# Reshaping a helical minibinder against a YdhG-like protein

The binder covers a mostly helical surface of a YdhG-like domain-containing protein from Shimia, where nonpolar and aromatic side chains lie among charged residues and bordering loops.

Target sequence: MPPKYPSDIETTIAGWPEAAKTCFHALRKVIFQTAASNSAVGTLEEVLKWGEPSFLTSQTRSGTTLRISWKPKTPDEIGVFVICRTDMLKQVRALYPEAFRYEGTRAAYLPLSHPIPEEAVAYLAMRAQTYHLETR

Starting binder, 71 residues in two helices: SRLRRTLRAALRAIREQAREIRRDIRRFLRSGSTDPASKRRFYNSVQVKYLIAMMLYRRALRLMREIAAEA

Folding the sequences together gives this model.
Amino acid sequence: MPPKYPSDIETTIAGWPEAAKTCFHALRKVIFQTAASNSAVGTLEEVLKWGEPSFLTSQTRSGTTLRISWKPKTPDEIGVFVICRTDMLKQVRALYPEAFRYEGTRAAYLPLSHPIPEEAVAYLAMRAQTYHLETR
Amino acid sequence: SRLRRTLRAALRAIREQAREIRRDIRRFLRSGSTDPASKRRFYNSVQVKYLIAMMLYRRALRLMREIAAEA
């Protein structure tokens, strides 16, 4: 079973549309499943960063932060955000060009009206969670 | 086509993972490190690349089936 939301996460998403909460839950499930598939990632830390639900590899420091947020400016979409100065979304886009609406190098948006693309989300999560384990 | 471009990108990414695994093996063997922490870091790095390559392999197979279905 996926872990229960921390109370601050639960409070934050309580203000989101029901469809956005549904998508958040689905995204969260894939993110935790991906972390569980790789012991090098460890247990994810779920916290707010700048008021937004965030997933960190705090125990192992194996990867970079994923952030999920719903914004009123794009009410029919939920966003998955990577940290600045990575080319991670370019790499994800090359493999899954239709899975997300890509905005810049930091944001991958999903429509609230459709099931999430679980394979693409798992790939994005794996790359974020293991970002620092890759060598050049 | 987009499907074929995407398949080529997946195959390229698989080859990159394979190259990185070989690089990790060479680096570890040259280091001569025997302590458990060094061995664990080496194993984790290779296993991560293997898992990524397996995700890419599944993606490539799905793309190949889609391309074949267009014919």

Every structure and every verdict on binding here comes from computation, not experiment. Each candidate is built from the baseline, the best design so far, and compared with it. Replaced residues always belong to the binder, and the partners they touch belong to the target.

## Arg27 to Ala, Arg62 to Glu

Arg27 grazes the target's Thr135 and Arg136, while Arg62 forms a salt bridge with Glu119. What happens when the first becomes alanine and the second glutamate?

Predicted affinity is essentially unchanged, and the baseline stays. Neither new residue keeps a lasting contact, which suggests that the salt bridge is dispensable.

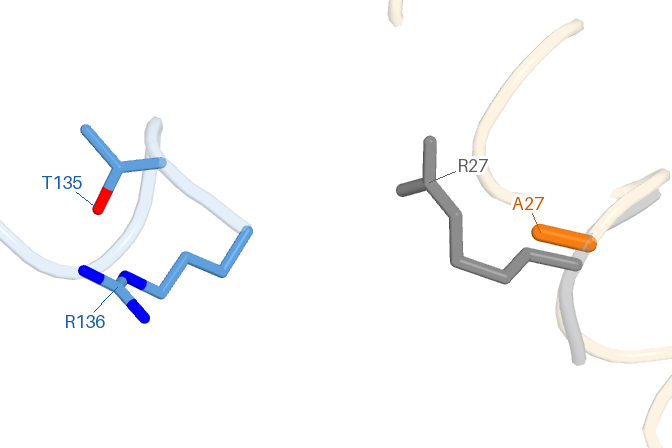
Arg27 to Ala beside target Thr135 and Arg136, with the old side chain gray, the new one orange and target residues blue. In every panel, a dashed line is a polar contact in that particular model; the text follows the consensus of the predictions, so the two can differ.

## Lys49 to His, Arg62 to Lys

Lys49 brushes the target's loop around Glu134, and Arg62 pairs with Glu119. Do histidine and lysine, respectively, make a difference?

The candidate draws level in silico and is set aside. His49 rests against Glu134, and Lys62 preserves the salt bridge, as its positive charge allows.

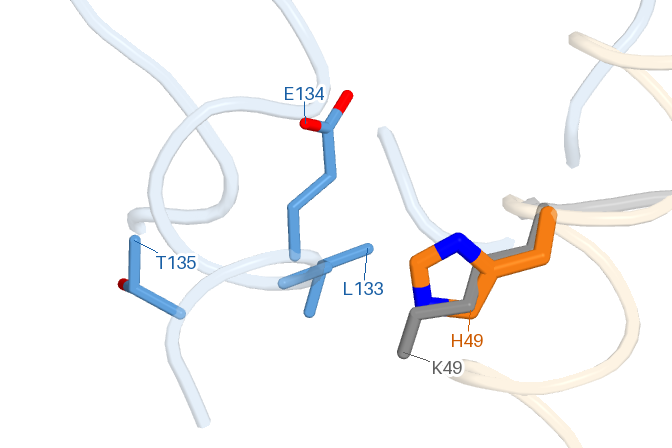
Lys49 to His beside target Leu133, Glu134 and Thr135.

## Arg2 to Leu, Asn44 to Trp, Leu51 to Tyr, Arg59 to Trp

Arg2 touches the target's Pro97 and pairs with Glu98, Asn44 meets Ala40, and Leu51 lies against Asn38 and Met126. Arg59 contacts Leu95 and Tyr96, hydrogen-bonding to the Leu95 backbone. How does a leucine with three aromatics fare in their place?

Predicted affinity is far lower, and the binder cannot be placed reliably. Three bulky rings may overcrowd the interface, but no single replacement can be blamed.

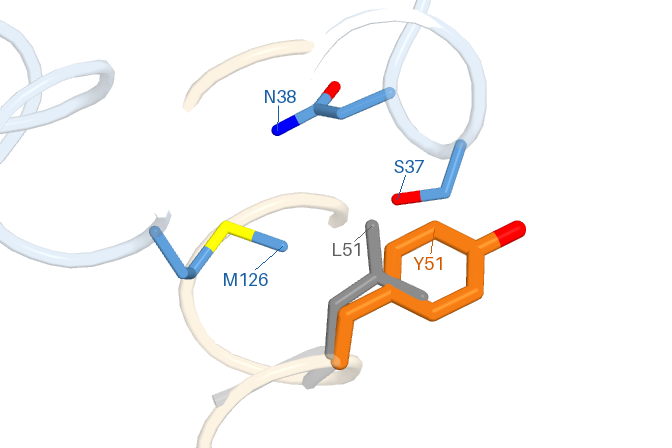
Leu51 to Tyr, overlaid on the baseline pose, with target Ser37, Asn38 and Met126.

## Val48 to Leu, Leu56 to Lys

Val48 sits against the target's Thr130, and Leu56 against Leu95 and Tyr123. What comes of enlarging the first and charging the second?

The candidate comes out behind in the prediction. Leu48 additionally reaches Leu133. Lys56 keeps its neighbors but brings positive charge close to the target's Arg127, so repulsion is a plausible cost, though Leu48 may contribute.

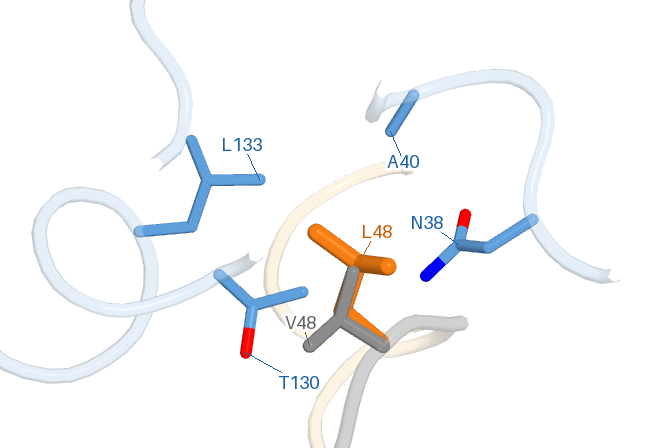
Val48 to Leu with target Asn38, Ala40, Thr130 and Leu133.

## Asn44 to Gly, Ile52 to Val

Asn44 contacts the target's Ala40, and Ile52 nestles against Met126 and Arg127. What does shrinking both do?

It is predicted to weaken binding greatly. Gly44 and Val52 only skim their partners. Lost packing probably matters, and glycine may also destabilize the second helix.

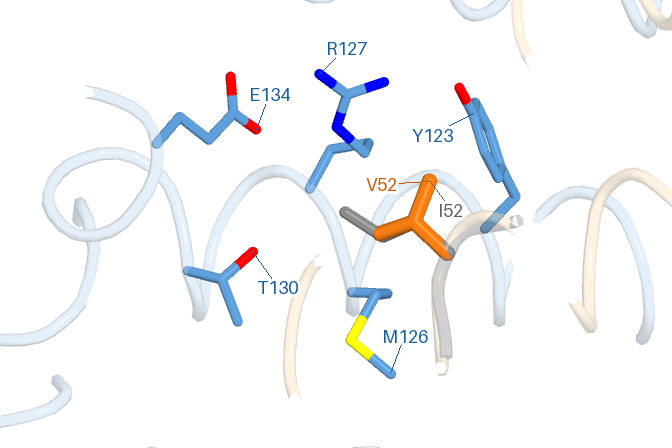
Ile52 to Val with target Tyr123, Met126, Arg127, Thr130 and Glu134.

## Arg27 to Lys, Met55 to Leu

Arg27 lightly touches the target's Thr135 and Arg136, while Met55 spans Ala122, Tyr123 and Met126. Are lysine and leucine interchangeable with them?

This candidate underperforms in silico. Lys27 has no stable partner, and Leu55 retains only Tyr123. Since alanine was tolerated at 27, the likelier cause is that branched leucine cannot match methionine's flexible reach.

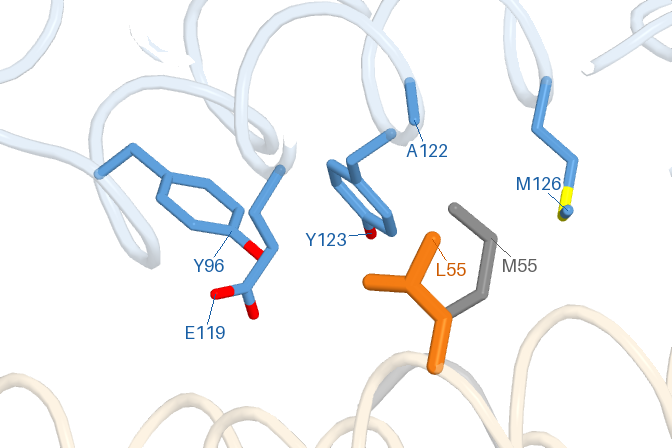
Met55 to Leu with target Tyr96, Glu119, Ala122, Tyr123 and Met126.

## Gln17 to Tyr, Ser45 to Arg

Gln17 makes no consistent contact, and Ser45 just reaches the target's Leu133. How do two larger side chains change things?

Predicted affinity is higher, and this becomes the baseline. Tyr17 hydrogen-bonds to Glu134, Arg45 skims the stretch from His132 to Arg136, and the binder's Lys49 settles against Glu134. Better engagement of this edge may explain the gain, which belongs to the pair.

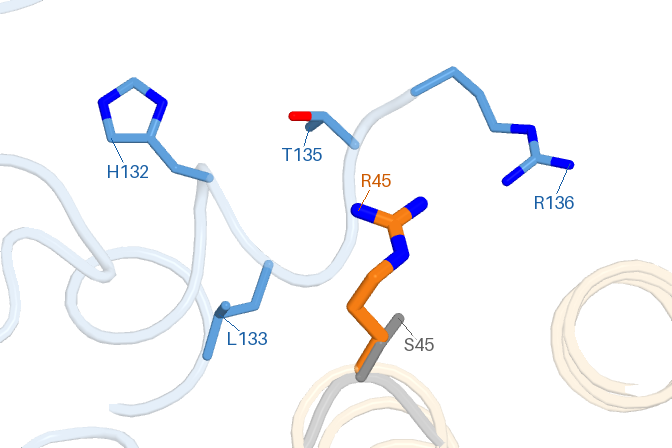
Ser45 to Arg with target His132, Leu133, Thr135 and Arg136.

## Ile52 to Leu, Arg59 to His

Ile52 now touches the target's Met126, Arg127 and Glu134. Arg59 lies against Tyr96 and hydrogen-bonds to the Leu95 backbone. What follows from leucine and histidine here?

The candidate outperforms the baseline in silico and takes its place. Leu52 trades Glu134 for Tyr123, while His59 keeps both of arginine's interactions. The binder's Tyr17 moves its hydrogen bond to Tyr123, and its Leu56 gains Tyr96. A snugger fit around these target tyrosines is the likely benefit.

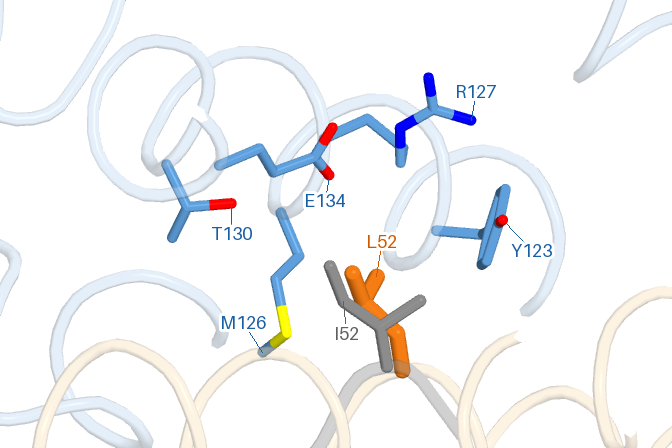
Ile52 to Leu with target Tyr123, Met126, Arg127, Thr130 and Glu134.

## Arg4 to Glu, Ala13 to Phe

Arg4 has no regular partner, and Ala13 scarcely reaches the target's Leu95. Does a charge reversal plus an aromatic ring shift the prediction?

Not appreciably, so the baseline holds. Glu4 stays free of the target, while Phe13 leans on Gln91 and Leu95. Added contact need not raise predicted affinity.

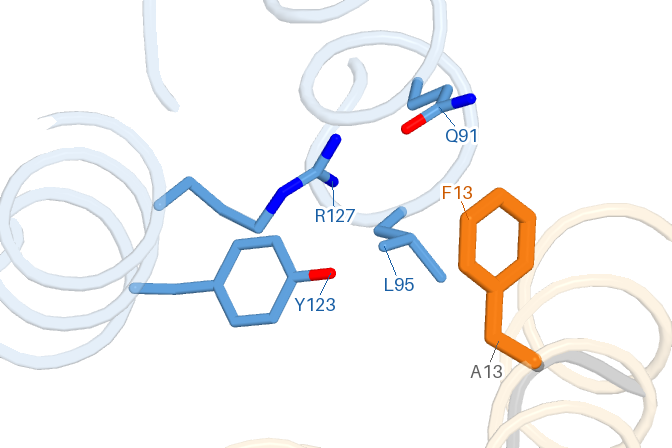
Ala13 to Phe with target Gln91, Leu95, Tyr123 and Arg127.

## Asp24 to Leu, Val48 to Leu, Arg58 to Glu, His59 to Ala

Asp24 currently lacks a firm contact, Val48 meets the target's Thr130 and Leu133, and Arg58 grazes Glu119. His59 holds the Leu95 backbone and Tyr96. What do these four replacements do together?

The candidate falls far behind in the prediction, with no trustworthy binding arrangement. Alanine cannot supply histidine's side-chain hydrogen bond, Glu58 may repel Glu119, and Leu48 features in a setback again. Any of these could contribute.

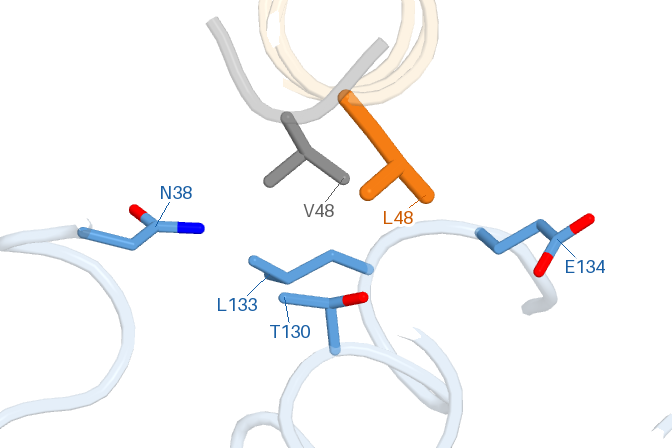
Val48 to Leu with target Asn38, Thr130, Leu133 and Glu134.

## Ala13 to Phe, Glu66 to Arg

Ala13 sits at the fringe of the target's Leu95, and Glu66 has no lasting partner. What if phenylalanine comes with a positive charge at 66?

Predicted affinity stays about the same, as does the baseline. Phe13 again meets Gln91 and Leu95, and Arg66 forms a salt bridge with Glu98. Water may compete with such a peripheral charge pair, limiting its value.

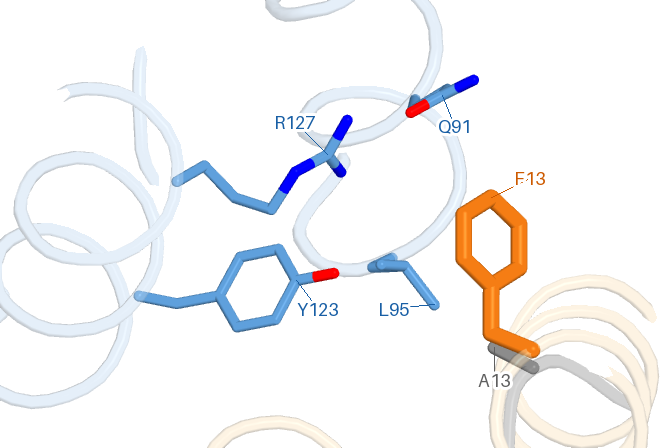
Ala13 to Phe beside target Gln91, Leu95, Tyr123 and Arg127.

## Tyr17 to Phe, Asn44 to Arg, Leu52 to Asn, Leu56 to Phe

Tyr17 hydrogen-bonds to the target's Tyr123, and Asn44 touches Ala40. Leu52 covers Tyr123, Met126 and Arg127, while Leu56 covers Leu95, Tyr96 and Tyr123. How does the interface respond to changing all four?

Predicted affinity drops sharply, and the binder shifts position. Phe17 cannot make the hydrogen bond, Arg44 still touches Ala40, and Asn52 bonds to Asn38 while losing Tyr123 and Arg127. Phe56 leaves Leu95 and Tyr96 for the Glu119 to Met126 stretch. Altered polarity and bulk probably disrupt the central fit.

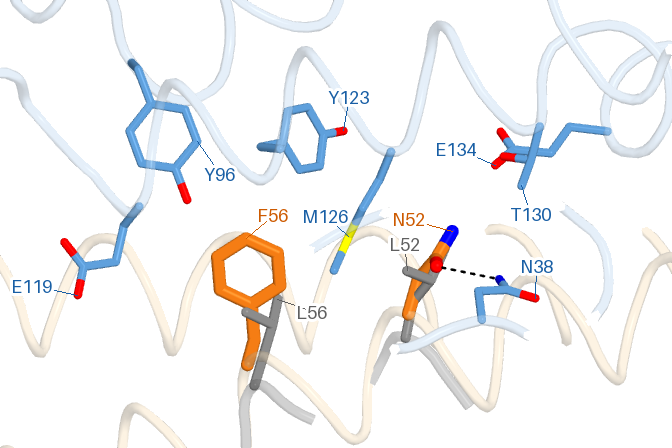
Leu56 to Phe and Leu52 to Asn, with the old binder overlaid on the new pose, near target Tyr96, Tyr123 and Met126.

## Arg45 to Asn, Leu51 to Met

Arg45 rests against the target's Arg136, and Leu51 against Asn38 and Met126. Does it matter if they become asparagine and methionine?

The prediction scarcely moves, and neither is kept. Asn45 only brushes Leu133 to Thr135, while Met51 preserves leucine's contacts and adds Ser37. Methionine seems an acceptable nonpolar substitute, though the two effects could cancel.

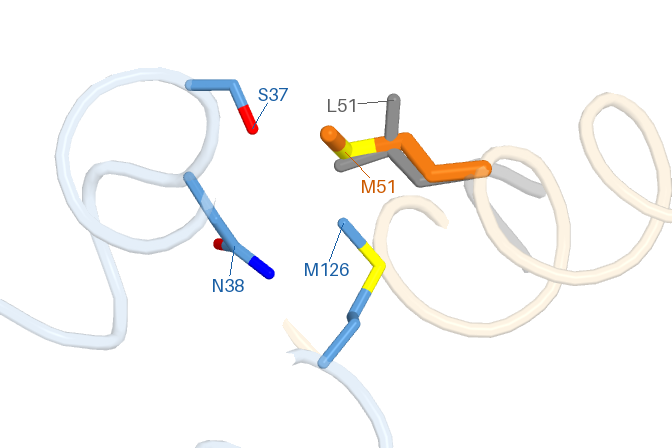
Leu51 to Met with target Ser37, Asn38 and Met126.

## Ala13 to Phe, Glu20 to Arg, Val48 to Thr, Glu66 to Arg

Ala13 grazes the target's Leu95, Val48 touches Thr130 and Leu133, and neither glutamate has a consistent partner. Where does this combination land?

It is predicted to strengthen binding and becomes the baseline. Phe13 and Arg66 repeat their earlier contacts, and Arg20 has no fixed partner. Thr48, similar to valine in size, keeps Thr130 and hydrogen-bonds to Asn38, while the binder's Lys49 gains a salt bridge with Glu134.

Phe13 and Arg66 together made no difference before, so the gain probably needs Thr48, Arg20 or both. Threonine's hydroxyl offers the most direct explanation, but it is not tested alone.

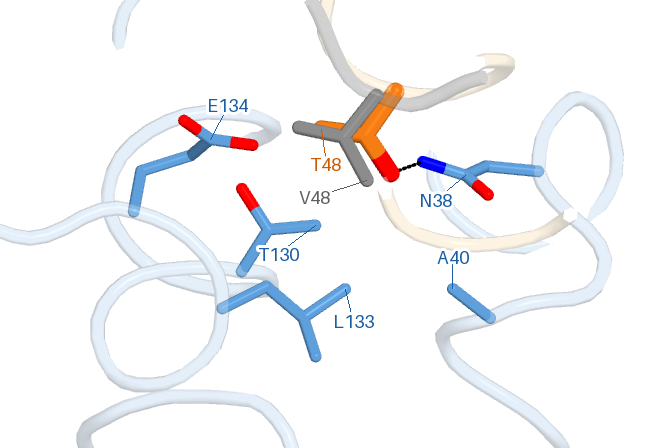
Val48 to Thr with target Asn38, Ala40, Thr130, Leu133 and Glu134.

## Tyr43 to Gln, Asn44 to His

Tyr43 skims the target's Ser39, and Asn44 contacts Ala40. What do glutamine and histidine bring to this loop?

The candidate ties in silico, leaving the baseline in place. Gln43 loses touch, His44 meets Ser39 and Ala40, and the binder's Gln47 hydrogen-bonds to Asn38. This edge appears to tolerate modest polar exchanges.

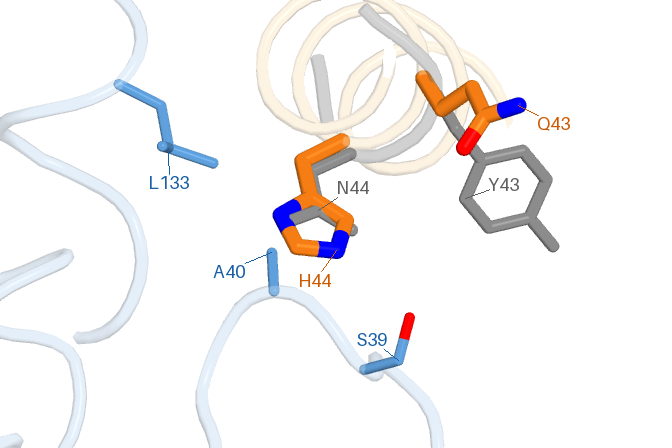
Asn44 to His and Tyr43 to Gln with target Ser39, Ala40 and Leu133.

## Leu51 to Lys, Leu52 to Phe

Both leucines touch the target's Met126, with Leu51 also meeting Asn38, and Leu52 meeting Tyr123 and Arg127. How do a charge and a ring compare?

Predicted affinity is lower, so the baseline remains. Lys51 adds a hydrogen bond to the Ser37 backbone and Phe52 reaches Glu134, but the binder's Leu56 loses Tyr96. Partly burying a charge, or crowding from the ring, may outweigh the additions.

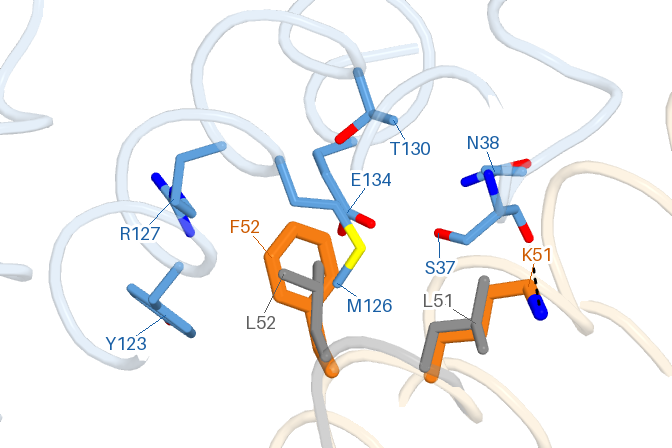
Leu52 to Phe and Leu51 to Lys near target Ser37, Asn38, Tyr123, Met126 and Arg127.

## What this target wants from a binder

The best design carries Phe13, Tyr17, Arg20, Arg45, Thr48, Leu52, His59 and Arg66. It comes out far ahead of the start in the prediction, with a confidently modelled interface.

Final binder: SRLRRTLRAALRFIREYARRIRRDIRRFLRSGSTDPASKRRFYNRVQTKYLLAMMLYRHALRLMRRIAAEA

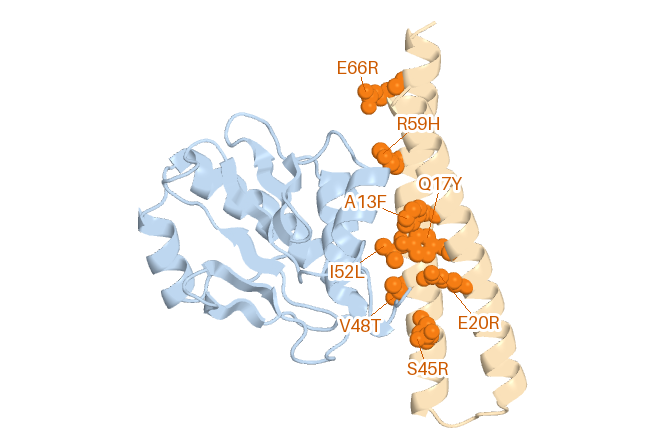
The final complex, with the target pale blue, the binder pale orange and side chains that differ from the start as orange spheres.

The predictions favor a nonpolar core on the binder's second helix: leucine or methionine at 51, Leu52, Met55 and Leu56, covering the target's Leu95, Tyr96, Tyr123 and Met126. Around it they favor hydrogen-bonding side chains, with Tyr17 facing Tyr123, Thr48 facing Asn38 and His59 facing the Leu95 backbone. Peripheral salt bridges from positions 62 and 66 appear to matter less.

The predictions disfavor lysine or aromatic bulk in the core, valine or asparagine at 52, and leucine at 48 or 55. Glycine, tryptophan or arginine at 44, and alanine or tryptophan at 59, also appear only in candidates that fall far behind. Because replacements come in groups, these cautions are inferences, but together they point to preserving the core's shape and matching polar partners around it.